Redesigning an antibody against a Fis family transcriptional regulator

The target is a Fis family transcriptional regulator from Salinivibrio: MRKTDKKYDKAIREALTDVCELTMEKVEGFEWLTHEVNYQRFPQSLTVRLMFKDRQTLASFEQSDDYQPALDDMQSRLAAAGVTLKNITRHVQLGTL

The starting antibody Fv, with heavy (HC) and light (LC) chains each numbered sequentially: VH: QVQLVESGGGVVRPGRSLRLSCAASGFTFSSYAMNWVRQAPGKGLEWVAYILSDGDNKYYRDSVKGRFTISRDDSKNTLYLQMNSLRTEDTAVYYCARSVGTSGFGPTFGIIFDVWGLGTTVTVSS VL: DIVMTQSPLSLSVTPGEPASISCRSSQSLRDSKGLTWLDWYLQKPGHSPQLLIYLASKRLSGVPDRFSGSGSGTEYTLKISRVEAEDVGVYYCMQGLEAPLTFGQGTKLEIK

Backbone model:
């Protein structure tokens, strides 16, 4: 891991912690998020997975007026951390266990 | 329907090699980290290795490091475990497991095993 | 390595009565996001393990509500409010916080 990769790794973790806390407050059924990143293919490889209690709450969120603002907030927070994503929807997955 | 099916187990002498396969179906294999977990006869569960969805980041328990290699072929929806220099203490049922969690470097990556395979038996005896 | 210690290692329960299994970790399982990476698995006789509880207290969809998980820091408990015959098997706690991922020794639940 290069020095710049370590800096981005920290910034991404901090930004996504804020996203996680905000999403827990606003979105019914949201439980937690994870992310994956390969710094040799950065930032294209960044994937954030939003995890829900069940498929019903996941579907409700995806079809709700809260969906796009949540993605816009994530994109904005990552951009403030120096991570600019052209199309946020290509970097977000919704899931359940 | 999400399913994981292991194969390639068998009976071998110490020092020999085996290659285990795990065929995945019912989900987007390339989006998930994958794991091997083993269970010796009459014993508990022991994590062996995992590979992240990128196929590049691999982690092993110390006792198999240098002897076992985890790999994946996303075009075939298949996880592999190459086991070289097998020892009697490697005798176990080997499960493949899908995991959800955070990737990254260092000790913190957060893992939950939400789907388990059926298991394949490896016996290493003289 | 994080050591996971379960107690009891064996449990014999009359149907309809409660059961409680403890799990202790050698260090906190909480990450920087405030998530607690403690999971409970059940291995029924002759079967693969299956996830019951994740992130200490969250019940997987399809798991009966008689199962509940609790705890924080280094102390965790799995409770079954009314044991049924289908609950027989070996219960494992696992820490998912860091490699090597480690399990408790297992608790065998039997029916009297």
């Amino acid at each position: 891991m290069r020095k710049t990769d370590k800096k981005y790794d920290k910034a991404i973790r901090e930004a996504l912690t804020d996203v996680c806390e905000l999403t827990m407050e606003k979105v019914e059924g949201f439980e937690w998020l994870t992310h994956e990143v390969n710094y040799q293919r950065f930032p294209q490889s960044l994937t954030v997975r939003l995890m829900f209690k069940d498929r019903q709450t996941l579907a409700s969120f995806e079809q709700s007026d809260d969906y796009q603002p949540a993605l816009d907030d994530m994109q904005s927070r990552l951009a403030a951390a120096g991570v600019t994503l052209k199309n946020i929807t290509r970097h977000v997955q919704l899931g359940t266990l | 329907q999400v399913q994981l099916v292991e194969s390639g187990g068998g009976v071998v002498r110490p020092g020999r090699s085996l290659r285990l396969s795990c065929a995945a179906s019912g989900f987007t294999f390339s989006s998930y980290a994958m794991n091997w977990v083993r269970q010796a006869p009459g014993k508990g569960l022991e994590w062996v290795a995992y590979i992240l969805s990128d196929g590049d980041n691999k982690y092993y328990r110390d006792s198999v490091k240098g002897r076992f290699t985890i790999s994946r072929d996303d075009s075939k929806n298949t996880l592999y475990l190459q086991m070289n220099s097998l020892r009697t203490e490697d005798t176990a049922v080997y499960y493949c497991a899908r995991s959800v969690g955070t990737s990254g470097f260092g000790p913190t990556f957060g893992i939950i095993f939400d789907v388990w395979g059926l298991g394949t038996t490896v016996t290493v005896s003289s | 390595d994080i050591v996971m210690t379960q107690s009891p290692l064996s449990l014999s329960v009359t149907p309809g009565e409660p059961a409680s299994i403890s799990c202790r970790s050698s260090q906190s399982l909480r990450d920087s996001k405030g998530l607690t990476w403690l999971d409970w698995y059940l291995q029924k006789p002759g079967h693969s393990p299956q996830l019951l509880i994740y992130l200490a207290s969250k019940r997987l969809s399809g798991v009966p509500d008689r199962f509940s998980g609790s705890g924080s820091g280094t102390e965790y408990t799995l409770k079954i409010s009314r044991v049924e015959a289908e609950d027989v098997g070996v219960y494992y706690c696992m820490q998912g916080l860091e490699a090597p991922l480690t399990f408790g020794q297992g608790t065998k639940l039997e029916i009297k």

All structures and binding effects here are predictions rather than measurements, and they may be mistaken.

What does G to R at LC position 34 do? The mutant scores above the starting design and becomes the current lead. Glycine in this CDR-L1 spot has no stable contact, whereas arginine reaches a target helix and forms a salt bridge with E21, a likely source of the gain. Elsewhere, HC D54 gains a hydrogen bond to target N38, and HC D56 a salt bridge to target R41.

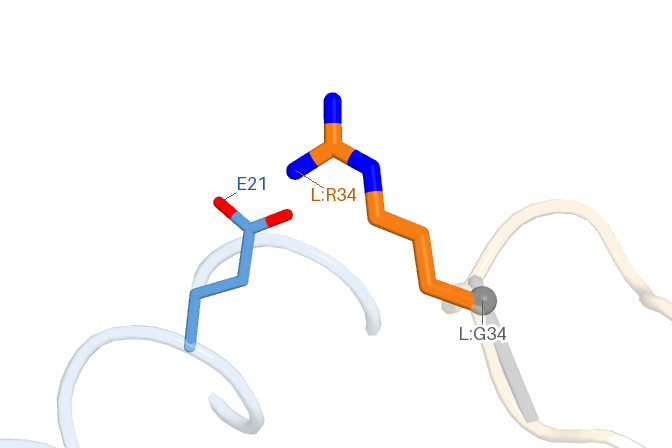
G to R at LC position 34 beside target E21, with the old side chain gray, the new one orange and target residues blue. Throughout, dashed lines are the polar contacts of just the one model drawn; a bond that most other predictions lack is treated as absent in the text.

What about T to S at HC position 102, S to Y at HC position 103 and K to M at LC position 33? Together they are predicted to be advantageous, and all are kept. In CDR-H3, S102 hydrogen-bonds to the backbone of target H35, while Y103 extends the backbone pairing with H35 to target V37. LC M33 trades lysine's contact with target T17 and a hydrogen bond for packing against target R13, L16 and L33, which plausibly suits a nonpolar chain. This mutant cannot apportion the credit.

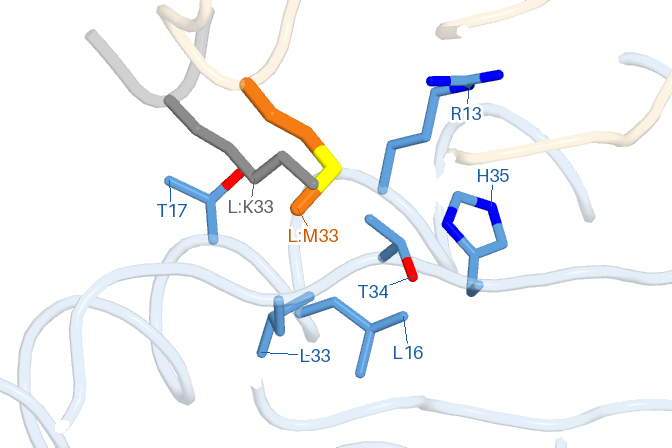
K to M at LC position 33, with target R13, L16, T17 and L33.

How do S to D at HC position 31 and L to S at HC position 52 fare? The pair ranks higher and joins the current lead. In CDR-H1, residue 31 keeps its backbone hydrogen bond to target R49. In CDR-H2, serine gives up leucine's contact with target E36, and nearby D56 gains a hydrogen bond to target N38. Aspartate's charge may complement R49, but the contacts offer no clear explanation.

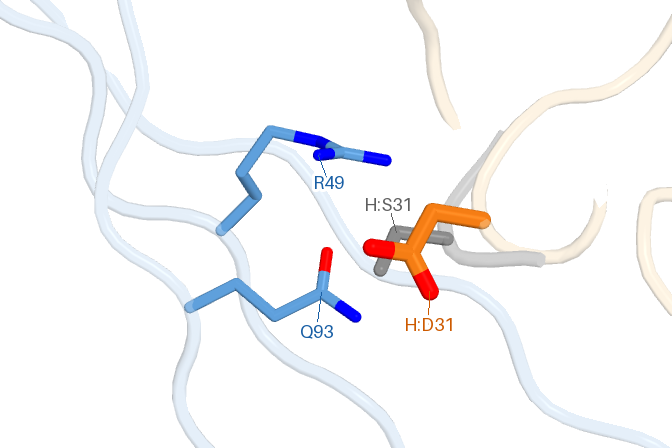
S to D at HC position 31, with target R49 and Q93.

What happens with G to E at HC position 101 and S to R at HC position 102? The mutant scores far below the current lead. Both new residues touch target T34, but the serine's bond to the target H35 backbone disappears, as do the links from HC D31 and D54 to target R49, N38 and R41. Long, charged side chains may fit poorly this close to the target strand.

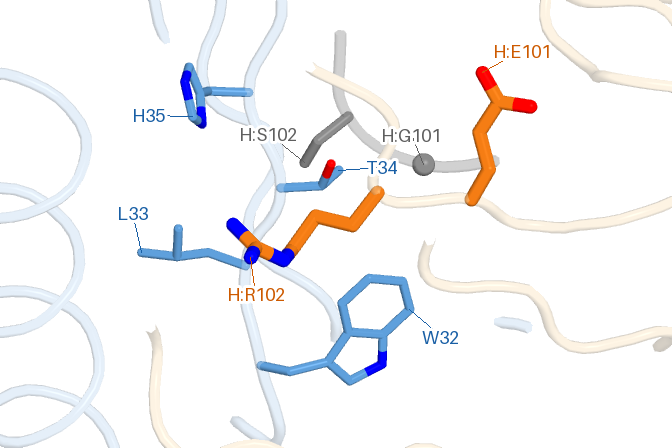
G to E at HC position 101 and S to R at HC position 102, with target W32 through H35.

And D to N at HC position 31, combined with M to K at LC position 33? This is predicted to be very damaging. HC N31 retains the bond to target R49 and adds one to Q93, but LC K33 leaves target R13 and L16 for T17. Lost methionine packing is a plausible cause, though the two substitutions are not separated here.

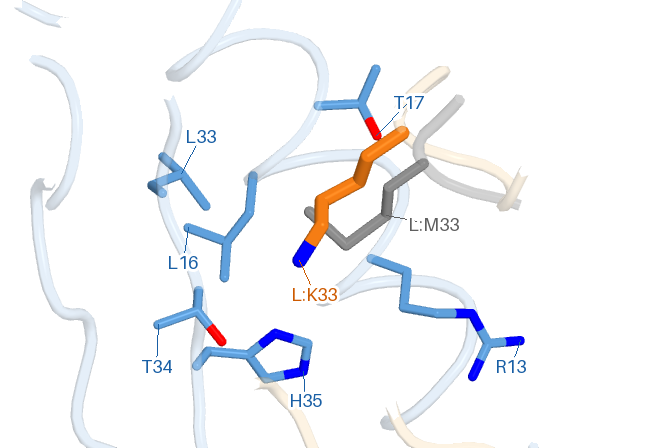
M to K at LC position 33, with target R13, L16 and T17.

What comes of G to Y at HC position 101 alone? It ranks far lower. Glycine only grazes target T34, H35 and E36. Tyrosine rests against E36, but HC S102 loses its hold on H35 and HC Y103 loses its backbone bond to target V37. Glycine's small size or flexibility probably lets the loop lie along the strand.

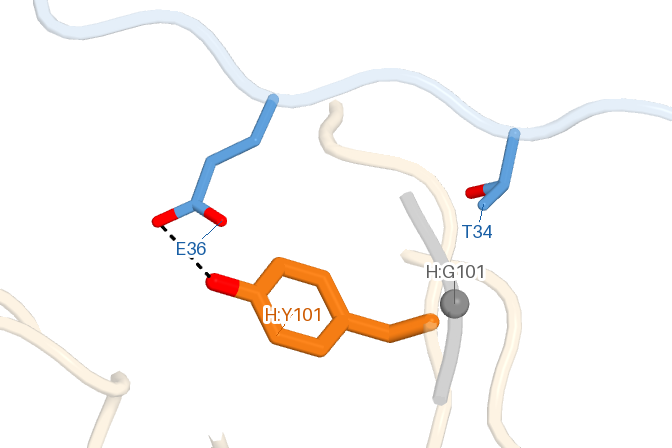
G to Y at HC position 101, with target T34 and E36.

Does T to Q at HC position 108 change anything? It is predicted to be harmless, scoring about level, and the current lead stays. Either side chain merely brushes target R13, so this CDR-H3 position seems to contribute little.

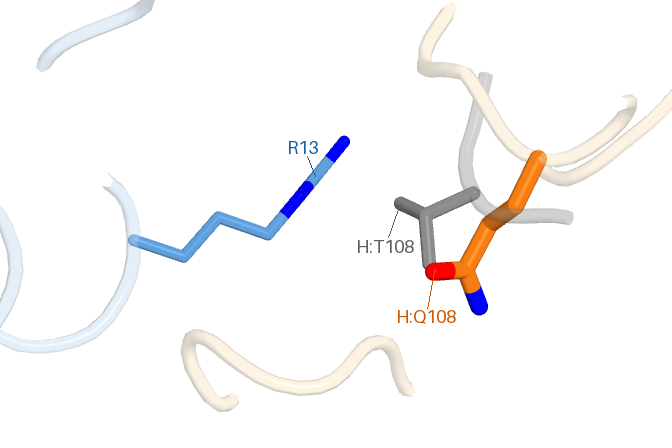
T to Q at HC position 108, with target R13.

How does M to E at LC position 33 compare? It scores far below the current lead. Glutamate forms a salt bridge with target R13 but loses target L16, and HC S102 no longer leans on target H35. The new charge pair apparently cannot repay the lost nonpolar contact and the cost of partly burying a carboxylate.

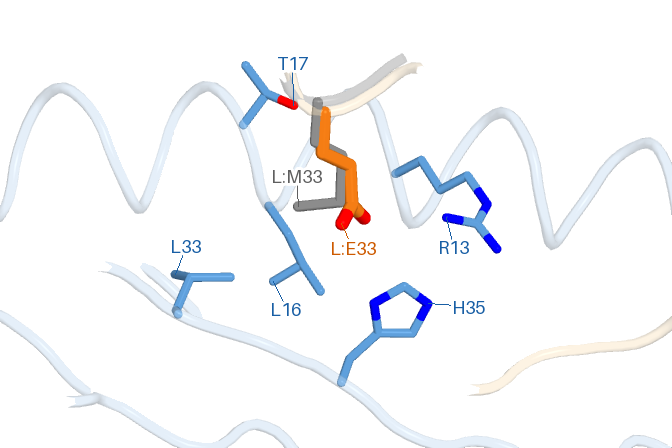
M to E at LC position 33, with target R13, L16 and H35.

What follows from D to W at HC position 54, D to Q at HC position 56 and W to V at LC position 37? The set is predicted to be harmful. Both CDR-H2 residues still touch target N38, and W54 bonds to the target S45 backbone, but the hydrogen bonds to N38 and the salt bridge with target R41 are gone. The smaller LC V37 also loses contact with target W32. Either the polar or the aromatic loss could matter.

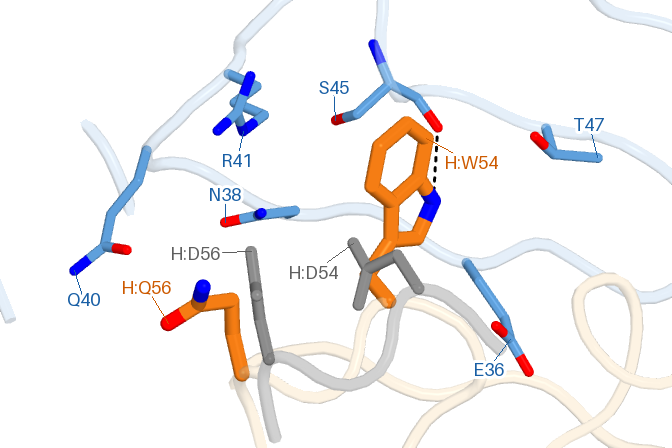
D to W at HC position 54 and D to Q at HC position 56, with target N38, R41 and S45.

Where do S to Y at HC position 102 and M to L at LC position 33 land? The mutant ranks lower. Leucine keeps target R13 and L16 and adds T17. Tyrosine hydrogen-bonds to target D9 and R13 but drops the bond to the H35 backbone. That bond may be worth more than its replacements, although leucine's branched shape could also be responsible.

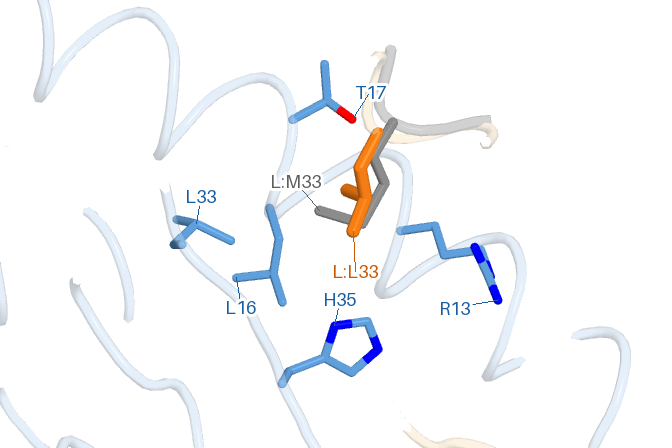
M to L at LC position 33, with target R13, L16 and T17.

What about S to F at HC position 102 with M to W at LC position 33? This pair is predicted to be very harmful. Both rings touch target R13 and H35, and tryptophan also meets target L16 and L33. Yet the CDR-H3 bonds from position 102 to the H35 backbone and from Y103 to target V37 vanish, and HC D54 sits near the like-charged target E36. The added bulk may push the loop out of place.

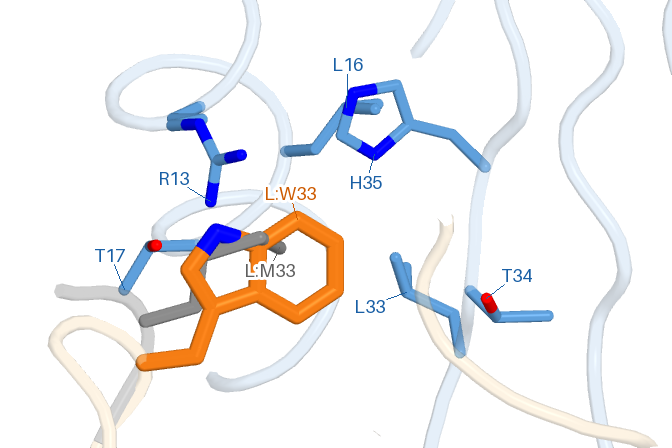
M to W at LC position 33, with target R13, L16, L33 and H35.

What is the effect of F to Q at HC position 105 and S to Q at LC position 32? The mutant scores below the current lead. In CDR-H3, phenylalanine nestles among target M1, K6, D9 and Y39, whereas glutamine keeps only Y39 of these and bonds to N38. LC Q32 makes firmer contact with target R13 than serine does. Losing the ring's broad packing is a likely explanation, though it is not tested alone.

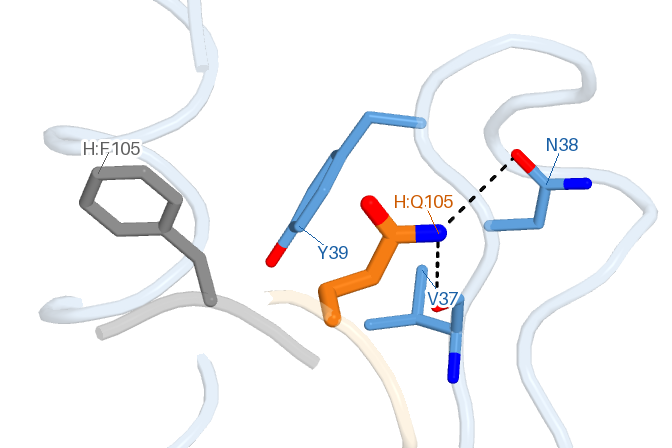
F to Q at HC position 105, with the old binder laid onto the new pose beside target V37, N38 and Y39.

What does M to K at LC position 33 do by itself? It ranks far lower. Lysine touches target T17 and L33 and bonds to the latter's backbone, but gives up R13 and L16. This substitution could therefore account for the earlier drop alongside HC N31. Since glutamate also fares badly, the site appears to disfavor either charge.

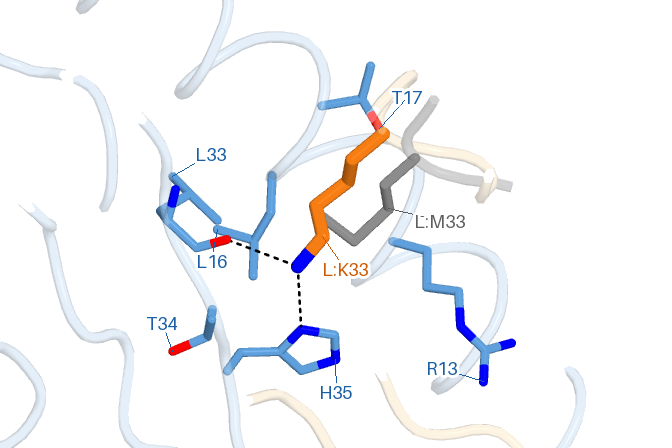
M to K at LC position 33, with target R13, L16, T17 and L33.

How does S to N at HC position 102 fare? It is predicted to be tolerated, with no real change in rank, so serine stays. Asparagine preserves the bond to the target H35 backbone, adds another to H35 and touches target T34. A compact polar residue that keeps the backbone bond seems sufficient.

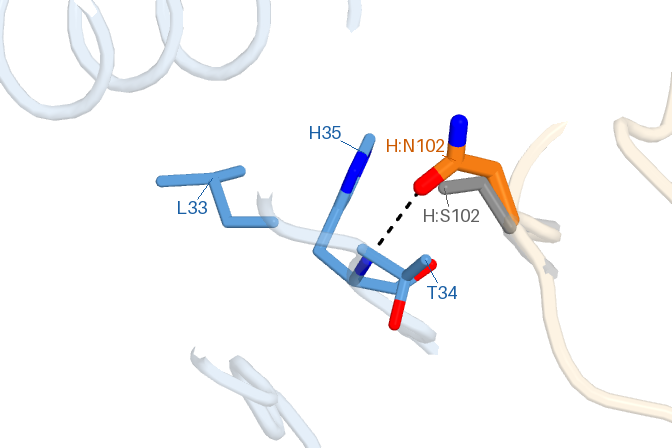
S to N at HC position 102, with target L33, T34 and H35.

What happens with D to L at HC position 31, D to I at HC position 114 and L to I at LC position 35? The mutant scores far below the current lead. The three positions keep their respective target partners, R49, L97 and W32. The losses lie elsewhere: HC D54's bond to target N38, and the packing of HC V100 and S102 against target W32 and H35. Removing negative charge or altering shape may shift the fit, but the contacts single out no substitution.

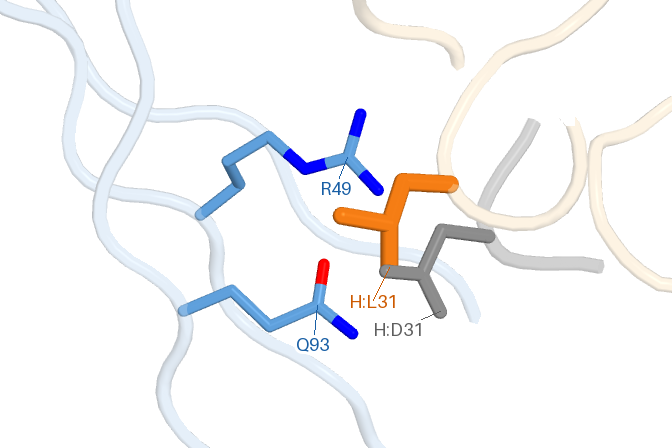
D to L at HC position 31, with target R49 and Q93.

The best design combines the substitutions of the first three mutants, giving HC D31, S52, S102 and Y103 with LC M33 and R34. It ranks far above the start, and its interface is predicted with confidence.

Its sequence is: VH: QVQLVESGGGVVRPGRSLRLSCAASGFTFSDYAMNWVRQAPGKGLEWVAYISSDGDNKYYRDSVKGRFTISRDDSKNTLYLQMNSLRTEDTAVYYCARSVGSYGFGPTFGIIFDVWGLGTTVTVSS VL: DIVMTQSPLSLSVTPGEPASISCRSSQSLRDSMRLTWLDWYLQKPGHSPQLLIYLASKRLSGVPDRFSGSGSGTEYTLKISRVEAEDVGVYYCMQGLEAPLTFGQGTKLEIK

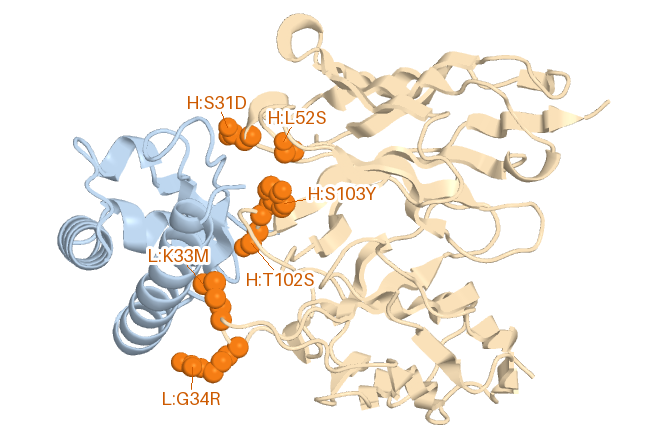
The final complex, with the target pale blue, the binder pale orange and side chains that differ from the start as orange spheres.

Against this target, the predictions favor a CDR-H3 that lies close along target H35 to V37: glycine at HC 101, a small polar residue at HC 102 and backbone pairing from HC Y103. Beside the target helix, they favor flexible, uncharged methionine at LC 33 against R13 and L16, and arginine at LC 34 to pair with E21.

With less certainty, because the evidence comes from combined substitutions, they favor an aromatic ring at HC 105, aspartates at HC 31, 54 and 56 near target R49, R41 and N38, and tryptophan at LC 37. That tryptophan helps cover the nonpolar target patch of W32 and L97, along with HC V100 and I112 and LC L35 and Y54. Avoid charge at LC 33, bulk at HC 101 or 102, and new side-chain contacts that come at the expense of hydrogen bonds to the target strand's backbone.